Side-chain substitutions in a nanobody against a UPF0033 protein

The target is a UPF0033 domain-containing protein from Actinomycetota.

Target sequence: MTYQIDVTIDAKGQKCPMPVLLASRAARKLASGQILLVEATDGGSRTDIPSWAKDTGNELLERTSENGVYRYIIRKK

Starting nanobody sequence: EVQLVESGGGLVQPGGSLRLSCAASGFSIGANHMSWVRQAPGKGLEWIGRIAFYGFIHYNPSLKSLVTISRDNSKNTLYLQMNSLRAEDTATYYCAKSAHPAGSSLGLDGLAYWGQGTTVTVSS

The two are predicted to dock like this:
Amino acid sequence: MTYQIDVTIDAKGQKCPMPVLLASRAARKLASGQILLVEATDGGSRTDIPSWAKDTGNELLERTSENGVYRYIIRKK
Amino acid sequence: EVQLVESGGGLVQPGGSLRLSCAASGFSIGANHMSWVRQAPGKGLEWIGRIAFYGFIHYNPSLKSLVTISRDNSKNTLYLQMNSLRAEDTATYYCAKSAHPAGSSLGLDGLAYWGQGTTVTVSS
């Protein structure tokens, strides 16, 4: 599926907890329904980002991996 | 060096209230999930709850009505408010830091750094 991304967070090269911390900050500034893209290379993000989304009620729409970069598309609740 | 120092324990009458504090040093509680745990005399550890660094709180369902976890990131301090205390709440109370700062584990798993504990005695 193709999503219109409202905010992109570049967390490549950053370790736990930075992908989640940056995603959380960005999400606080978004209106309900807006779309956040997070790009990360830290392997822990594969469990941390979904856990954060579940806790906060944000919807994880897509999770992909290519060339060592994990991409998470999240809809702000 | 990671250090956690609990305080605020003491003797309280049944039905009373206490607020416990956990002063953290060597790391930021604003970037780490933090838990409260207790151990009654002669019993095992009982997880009370966890506050995620992004503010979401998970509670042990059996304790949810008795406790409130909060924090003040500017003071690097975690709090446990306890109300309507009963004799069975007599325990040593610990704060603990997760090994994985943003990890998804709940309960006792993944807790790597512990304070010395503060003792709460609920008695007439």

All structures and binding effects described here are computed predictions, not measurements.

Let's talk about p.Ala31Tyr, in the binder's CDR1 (numbering is sequential along each chain). It is predicted to help binding. Alanine only grazes target Pro17, whereas tyrosine packs against Leu21 on a target helix. The broad ring probably covers nonpolar surface that a methyl group cannot reach. This variant becomes the baseline, the design on which further substitutions are made and against which they are judged.

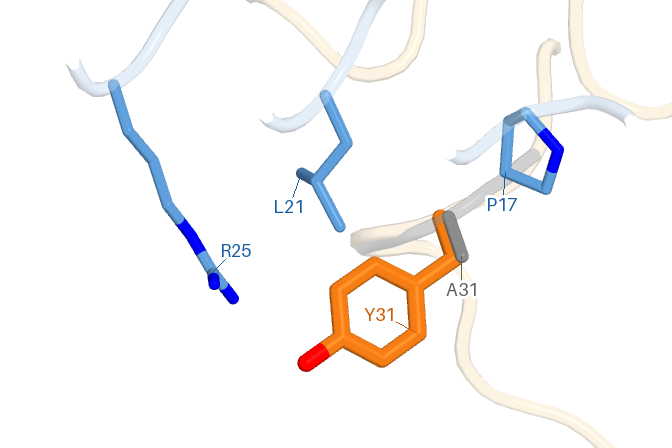
The p.Ala31Tyr site, with the old side chain in gray, the new one in orange, and target Pro17, Leu21 and Arg25 in blue. In every panel, a dashed line is a polar contact in that particular model; the description keeps to bonds found in a majority of the models.

I'd call p.Tyr54Met, in CDR2, a heavy loser for predicted binding. In the baseline, Tyr54 packs against target Val20, Trp52, Asp55 and Thr56 and forms a hydrogen bond with Asp55. With methionine, the binder cannot be placed reliably on the target, so the new contacts are unknown. A flexible thioether offers neither a flat ring nor a hydroxyl, and either loss could matter. Tyr54 stays.

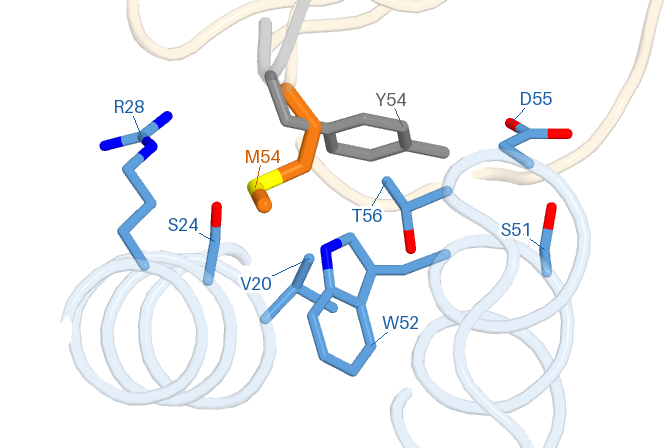
The p.Tyr54Met variant laid onto the baseline pose, near target Val20, Trp52, Asp55 and Thr56.

In CDR3, p.Pro101Phe may render the binder less potent than the baseline, according to the prediction. Proline rests against Cys16 and Pro17 in a target loop, while the phenylalanine variant has no well-defined binding arrangement. Proline combines a compact nonpolar surface with a restrained backbone, and a large aromatic side chain plausibly upsets that fit. The baseline is unchanged.

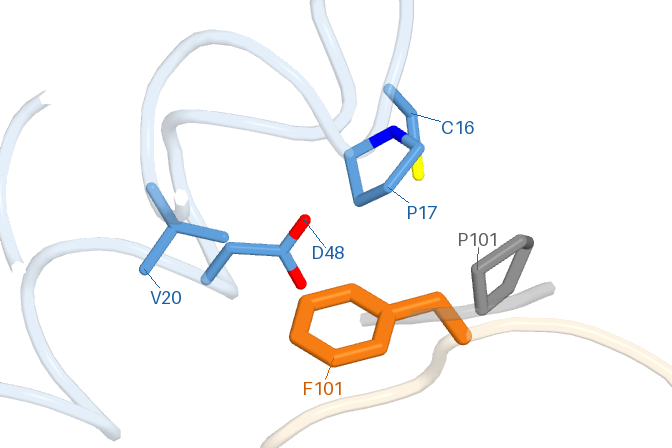
The p.Pro101Phe substitution beside target Cys16, Pro17, Val20 and Asp48.

Here p.Phe56Gly, in CDR2, sharply lowers predicted binding. The phenylalanine ring lies against target Asp55, and without it the modelled complex becomes uncertain. The same aspartate makes polar contacts with binder Arg50, Tyr54 and His58, so the ring may help shelter those interactions from water. Glycine could also loosen the loop. Phe56 is retained.

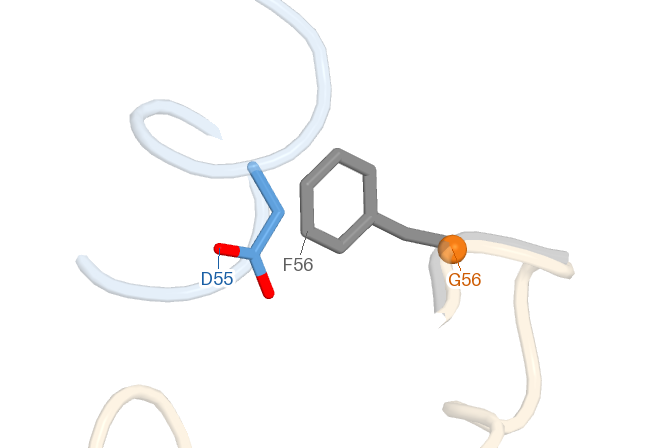
The p.Phe56Gly substitution beside target Asp55.

Consider p.His100Leu, in CDR3. It is expected to hurt binding. Histidine makes only glancing contact with target Cys16, and leucine finds no consistent partner. The clearer losses lie elsewhere: binder Arg50 loses its salt bridge to target Asp55, and binder Phe53 and Tyr54 lose their packing against target Pro17 and Val20, respectively. His100 may therefore help position the binding loops despite having little contact of its own. The substitution is dropped.

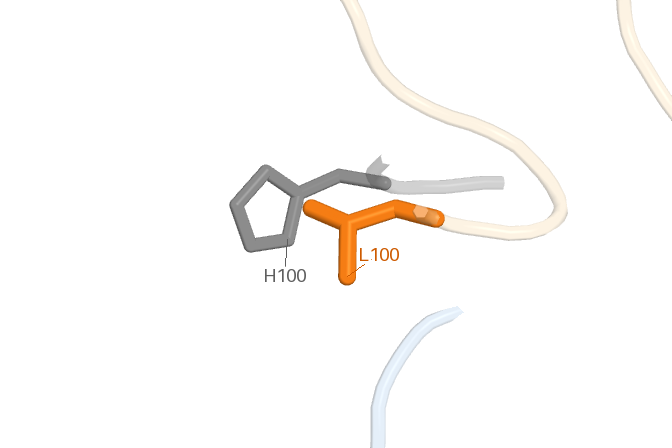
The p.His100Leu site, with no target residue near enough to be drawn.

I'd call p.Gly103Ala, also in CDR3, about neutral for predicted binding. Glycine and alanine both just brush target Asp48. There seems to be room for the added methyl group, but it gains no useful packing. The baseline keeps Gly103.

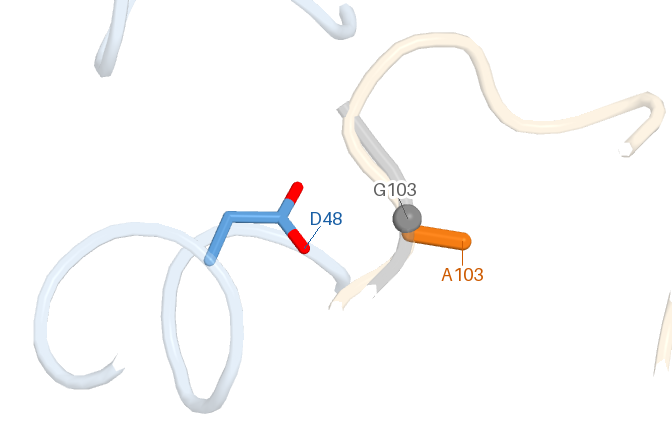
The p.Gly103Ala substitution beside target Asp48.

Back in CDR1, p.Tyr31His is predicted to leave the binder about as potent as the baseline. Histidine packs against target Leu21, as tyrosine does. The shared feature is a flat aromatic ring, which suggests that covering the leucine matters more here than the tyrosine hydroxyl. With no clear gain from the exchange, Tyr31 remains.

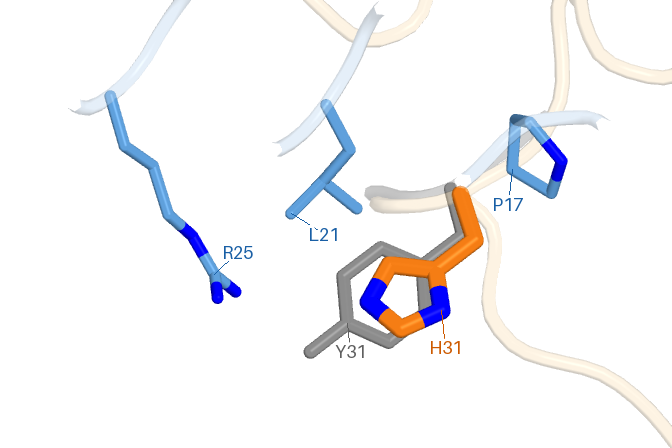
The p.Tyr31His substitution with target Pro17, Leu21 and Arg25.

Here p.Ser104Asp, in CDR3, keeps computed binding roughly steady. Serine lightly contacts Thr47, Asp48 and Ser51 on a target helix, and aspartate keeps only the light contacts with Thr47 and Ser51. A negative charge near target Asp48 might seem costly, but neither small polar side chain engages this surface closely, which may explain the indifference. The variant is not carried forward.

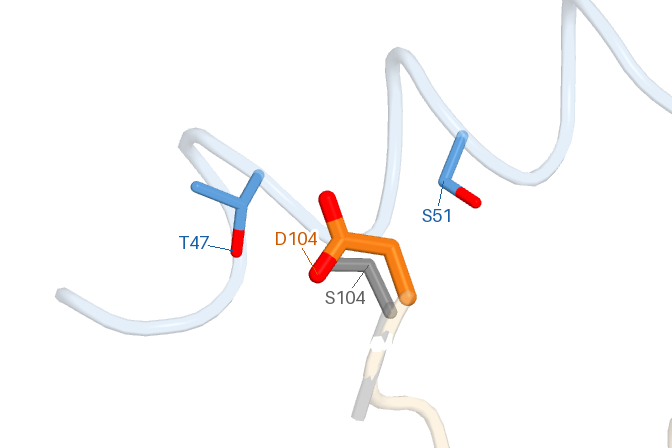
The p.Ser104Asp substitution beside target Thr47 and Ser51.

Let's turn to p.Phe53Ile, in CDR2. It helps modelled binding. Phenylalanine packs against target Pro17, Val20 and Leu21, whereas isoleucine keeps only Pro17 and Leu21. Binder Ala102 also loses its packing against target Pro17 and Asp48, so the contacts alone do not explain the gain. One possibility is that the compact, beta-branched side chain fits this nonpolar patch with less strain. The new baseline carries Tyr31 and Ile53.

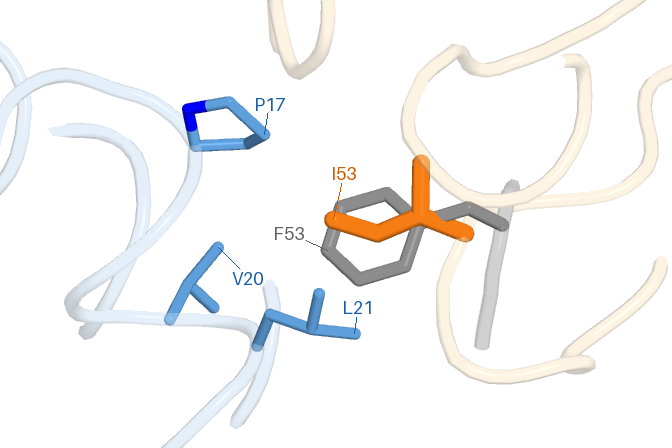
The p.Phe53Ile substitution with target Pro17, Val20 and Leu21.

I'd rate p.Tyr54Gln a loser for predicted binding, by a wide margin. The variant yields no trustworthy pose to compare with tyrosine's seat against target Val20, Trp52, Asp55 and Thr56. Glutamine can donate a hydrogen bond, as tyrosine does to Asp55, but a donor on a flexible chain appears to be a poor replacement for one held on a rigid ring. The baseline keeps its tyrosine.

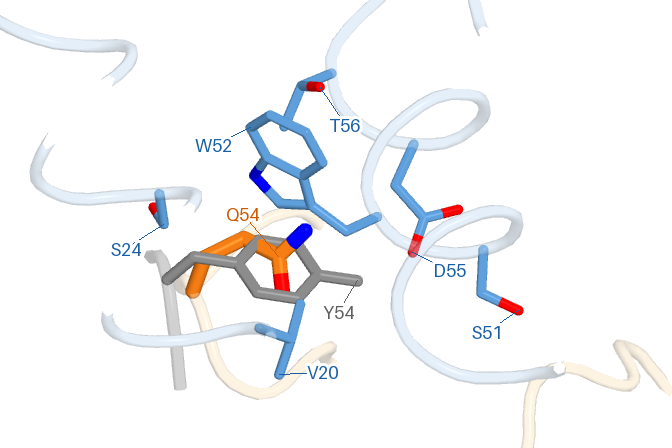
The p.Tyr54Gln substitution among target residues including Val20, Trp52, Asp55 and Thr56.

The CDR2 substitution p.His58Asn may, by the prediction, make the binder less potent than the baseline. Histidine both hydrogen-bonds to target Asp55 and packs against it, while asparagine scarcely reaches it. The amide has hydrogen-bonding capacity, but it probably falls short of the position that the imidazole ring occupies. His58 is kept.

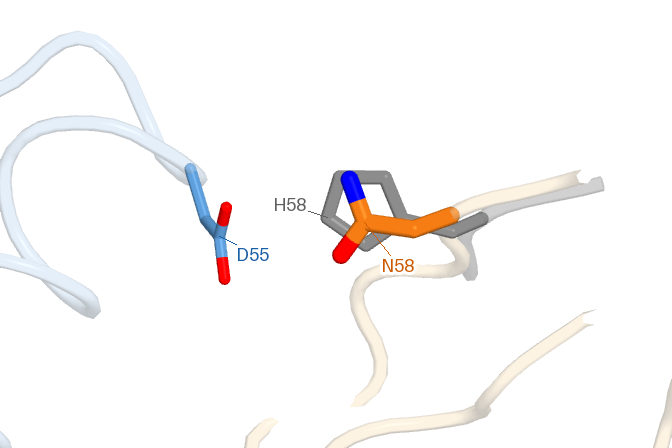
The p.His58Asn substitution beside target Asp55.

Here p.Tyr54Leu greatly lowers expected binding. Tyrosine's packing and its hydrogen bond to target Asp55 give way to a complex whose geometry is uncertain. Leucine supplies nonpolar bulk, but it is neither flat nor able to donate a side-chain hydrogen bond. Together with the methionine result, this suggests that hydrophobicity alone does not satisfy the site beside target Trp52. The baseline stands.

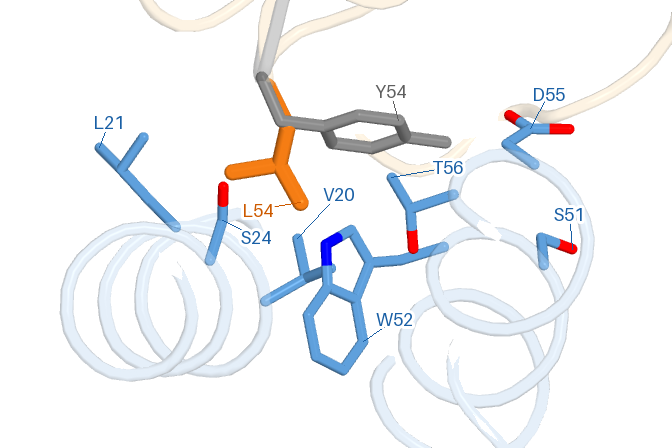
The p.Tyr54Leu variant laid onto the baseline pose, near target Val20, Leu21, Trp52, Asp55 and Thr56.

Take p.Ala102Lys, in CDR3. It is predicted to hurt binding. In the baseline, alanine sits in light contact with target Cys16, Pro17, Val20 and Asp48. Lysine could in principle pair with Asp48, yet it makes no lasting contact with the target. Binder Ile53 gains packing against target Val20, but binder Tyr54 loses target Thr56 and binder Pro101 loses target Pro17. The long, charged side chain probably fits poorly and shifts its neighbors. Ala102 stays.

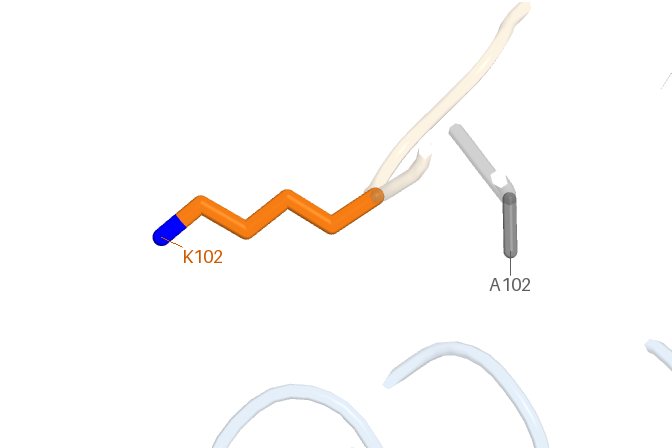
The p.Ala102Lys site with the baseline binder laid onto the variant's pose, and no target residue near enough to be drawn.

I'd call p.Tyr31Asp a major loser for computed binding. The ring's packing against target Leu21 is replaced by marginal contacts with target Pro17, Leu21 and Arg25, and binder Ile53 no longer packs against Pro17. No salt bridge to Arg25 appears in compensation. A short carboxylate is costly to remove from water and seems ill suited to a patch that accepts tyrosine or histidine. Tyr31 is retained.

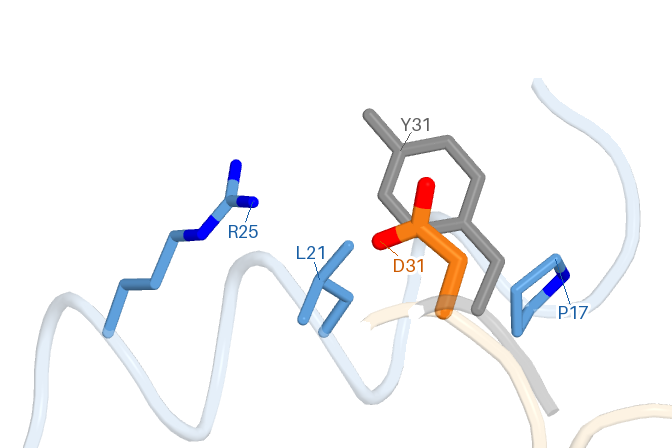
The p.Tyr31Asp substitution with target Pro17, Leu21 and Arg25.

The substitution p.Tyr54Asn is expected to render the binder far less potent than the baseline. No dependable placement emerges for this variant. Asparagine is shorter than glutamine and is unlikely to reproduce both tyrosine's bond to target Asp55 and its packing across target Val20, Trp52 and Thr56. Polar and nonpolar replacements fare similarly, although none of them separates the value of the ring from that of the hydroxyl. Tyr54 remains.

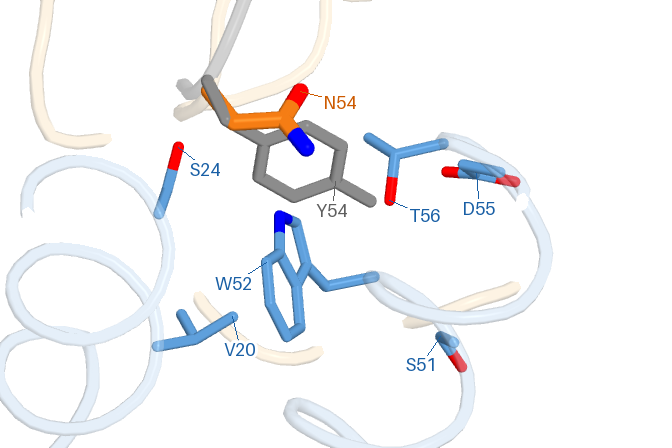
The p.Tyr54Asn variant laid onto the baseline pose, near target Val20, Trp52, Asp55 and Thr56.

Here p.Ile53Met lowers predicted binding. Methionine keeps isoleucine's contacts with target Pro17 and Leu21 and adds Val20, while binder Tyr54 loses its packing against target Thr56. Methionine and phenylalanine both reach Val20 and both fare worse than isoleucine, so touching more residues does not ensure a better design. A shorter, more constrained side chain may simply seat CDR2 better. The baseline keeps Ile53.

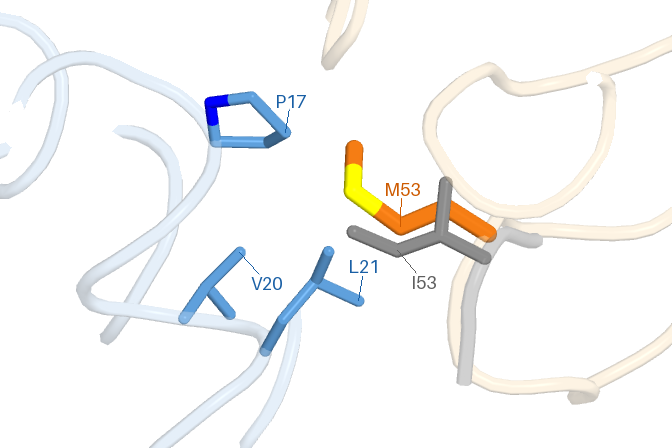
The p.Ile53Met substitution with target Pro17, Val20 and Leu21.

Let's look at p.Pro101Met. It hurts modelled binding. Methionine preserves the packing against target Cys16 and Pro17 and extends to target Asp48, so the contacts give no evident reason for the decline. Because phenylalanine is also unfavorable here, a reasonable inference is that proline's compact shape or its restraint of the CDR3 backbone matters. Pro101 stays.

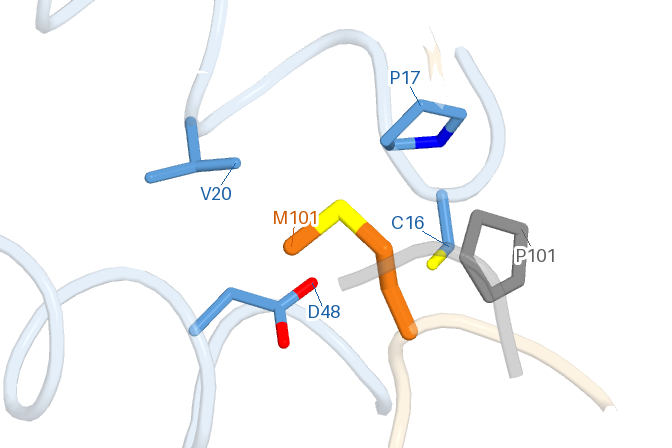
The p.Pro101Met substitution beside target Cys16, Pro17, Val20 and Asp48.

I'd call p.Ser104Pro a big winner for predicted binding. In the current baseline, serine only skims target Ser51. Proline packs against target Thr47, and binder Ala102 regains its packing against target Pro17 and Asp48. Unlike serine or aspartate, proline presents a nonpolar ring and restricts the backbone, so it may both add a contact and hold CDR3 in a shape that fits the target. This variant becomes the baseline.

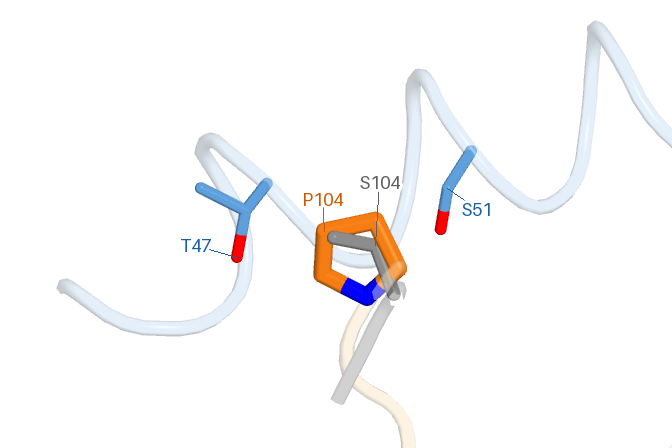
The p.Ser104Pro substitution beside target Thr47 and Ser51.

The best design overall combines p.Ala31Tyr, p.Phe53Ile and p.Ser104Pro. It is predicted to bind far better than the starting nanobody, and its interface is modelled with confidence.

Final sequence: EVQLVESGGGLVQPGGSLRLSCAASGFSIGYNHMSWVRQAPGKGLEWIGRIAIYGFIHYNPSLKSLVTISRDNSKNTLYLQMNSLRAEDTATYYCAKSAHPAGPSLGLDGLAYWGQGTTVTVSS

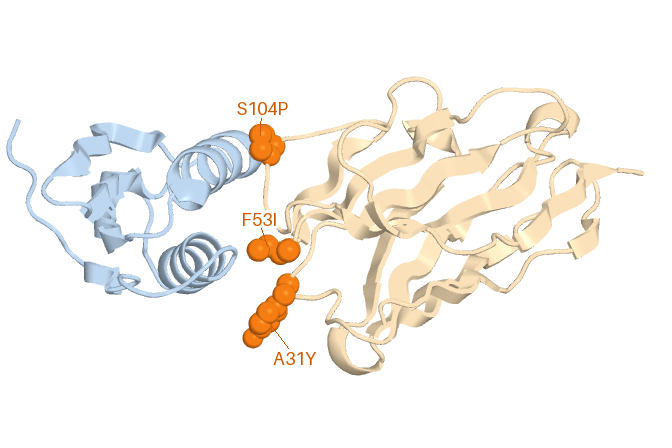
The whole final complex, with the target in pale blue, the binder in pale orange, and the side chains that differ from the start as orange spheres.

The predictions favor a binder that surrounds target Asp55 with CDR2 side chains: a salt bridge from Arg50, hydrogen bonds from Tyr54 and His58, and packing from Phe56. In the final complex, binder Tyr54 also lies against target Trp52 and Thr56 and makes a backbone hydrogen bond with target Arg28. Replacing this tyrosine with an aliphatic or amide side chain, or reducing Phe56 to glycine, carries a large predicted cost, and shortening His58 to asparagine carries a smaller one.

On the target's nonpolar patch around Pro17 and Leu21, the predictions favor an aromatic ring at binder position 31, where the final tyrosine covers target Pro17, Met18 and Leu21, and they strongly disfavor aspartate. At binder position 53, compact isoleucine is preferred to the longer phenylalanine or methionine.

In CDR3, the predictions favor small, constrained residues: Pro101 against target Cys16 and Pro17, Ala102 against target Pro17 and Asp48, and Pro104 against target Thr47. Binder His100 appears worth keeping for indirect support, and position 103 accepts glycine or alanine. Long or bulky side chains at binder positions 101 and 102 are disfavored, even when they reach more of the target.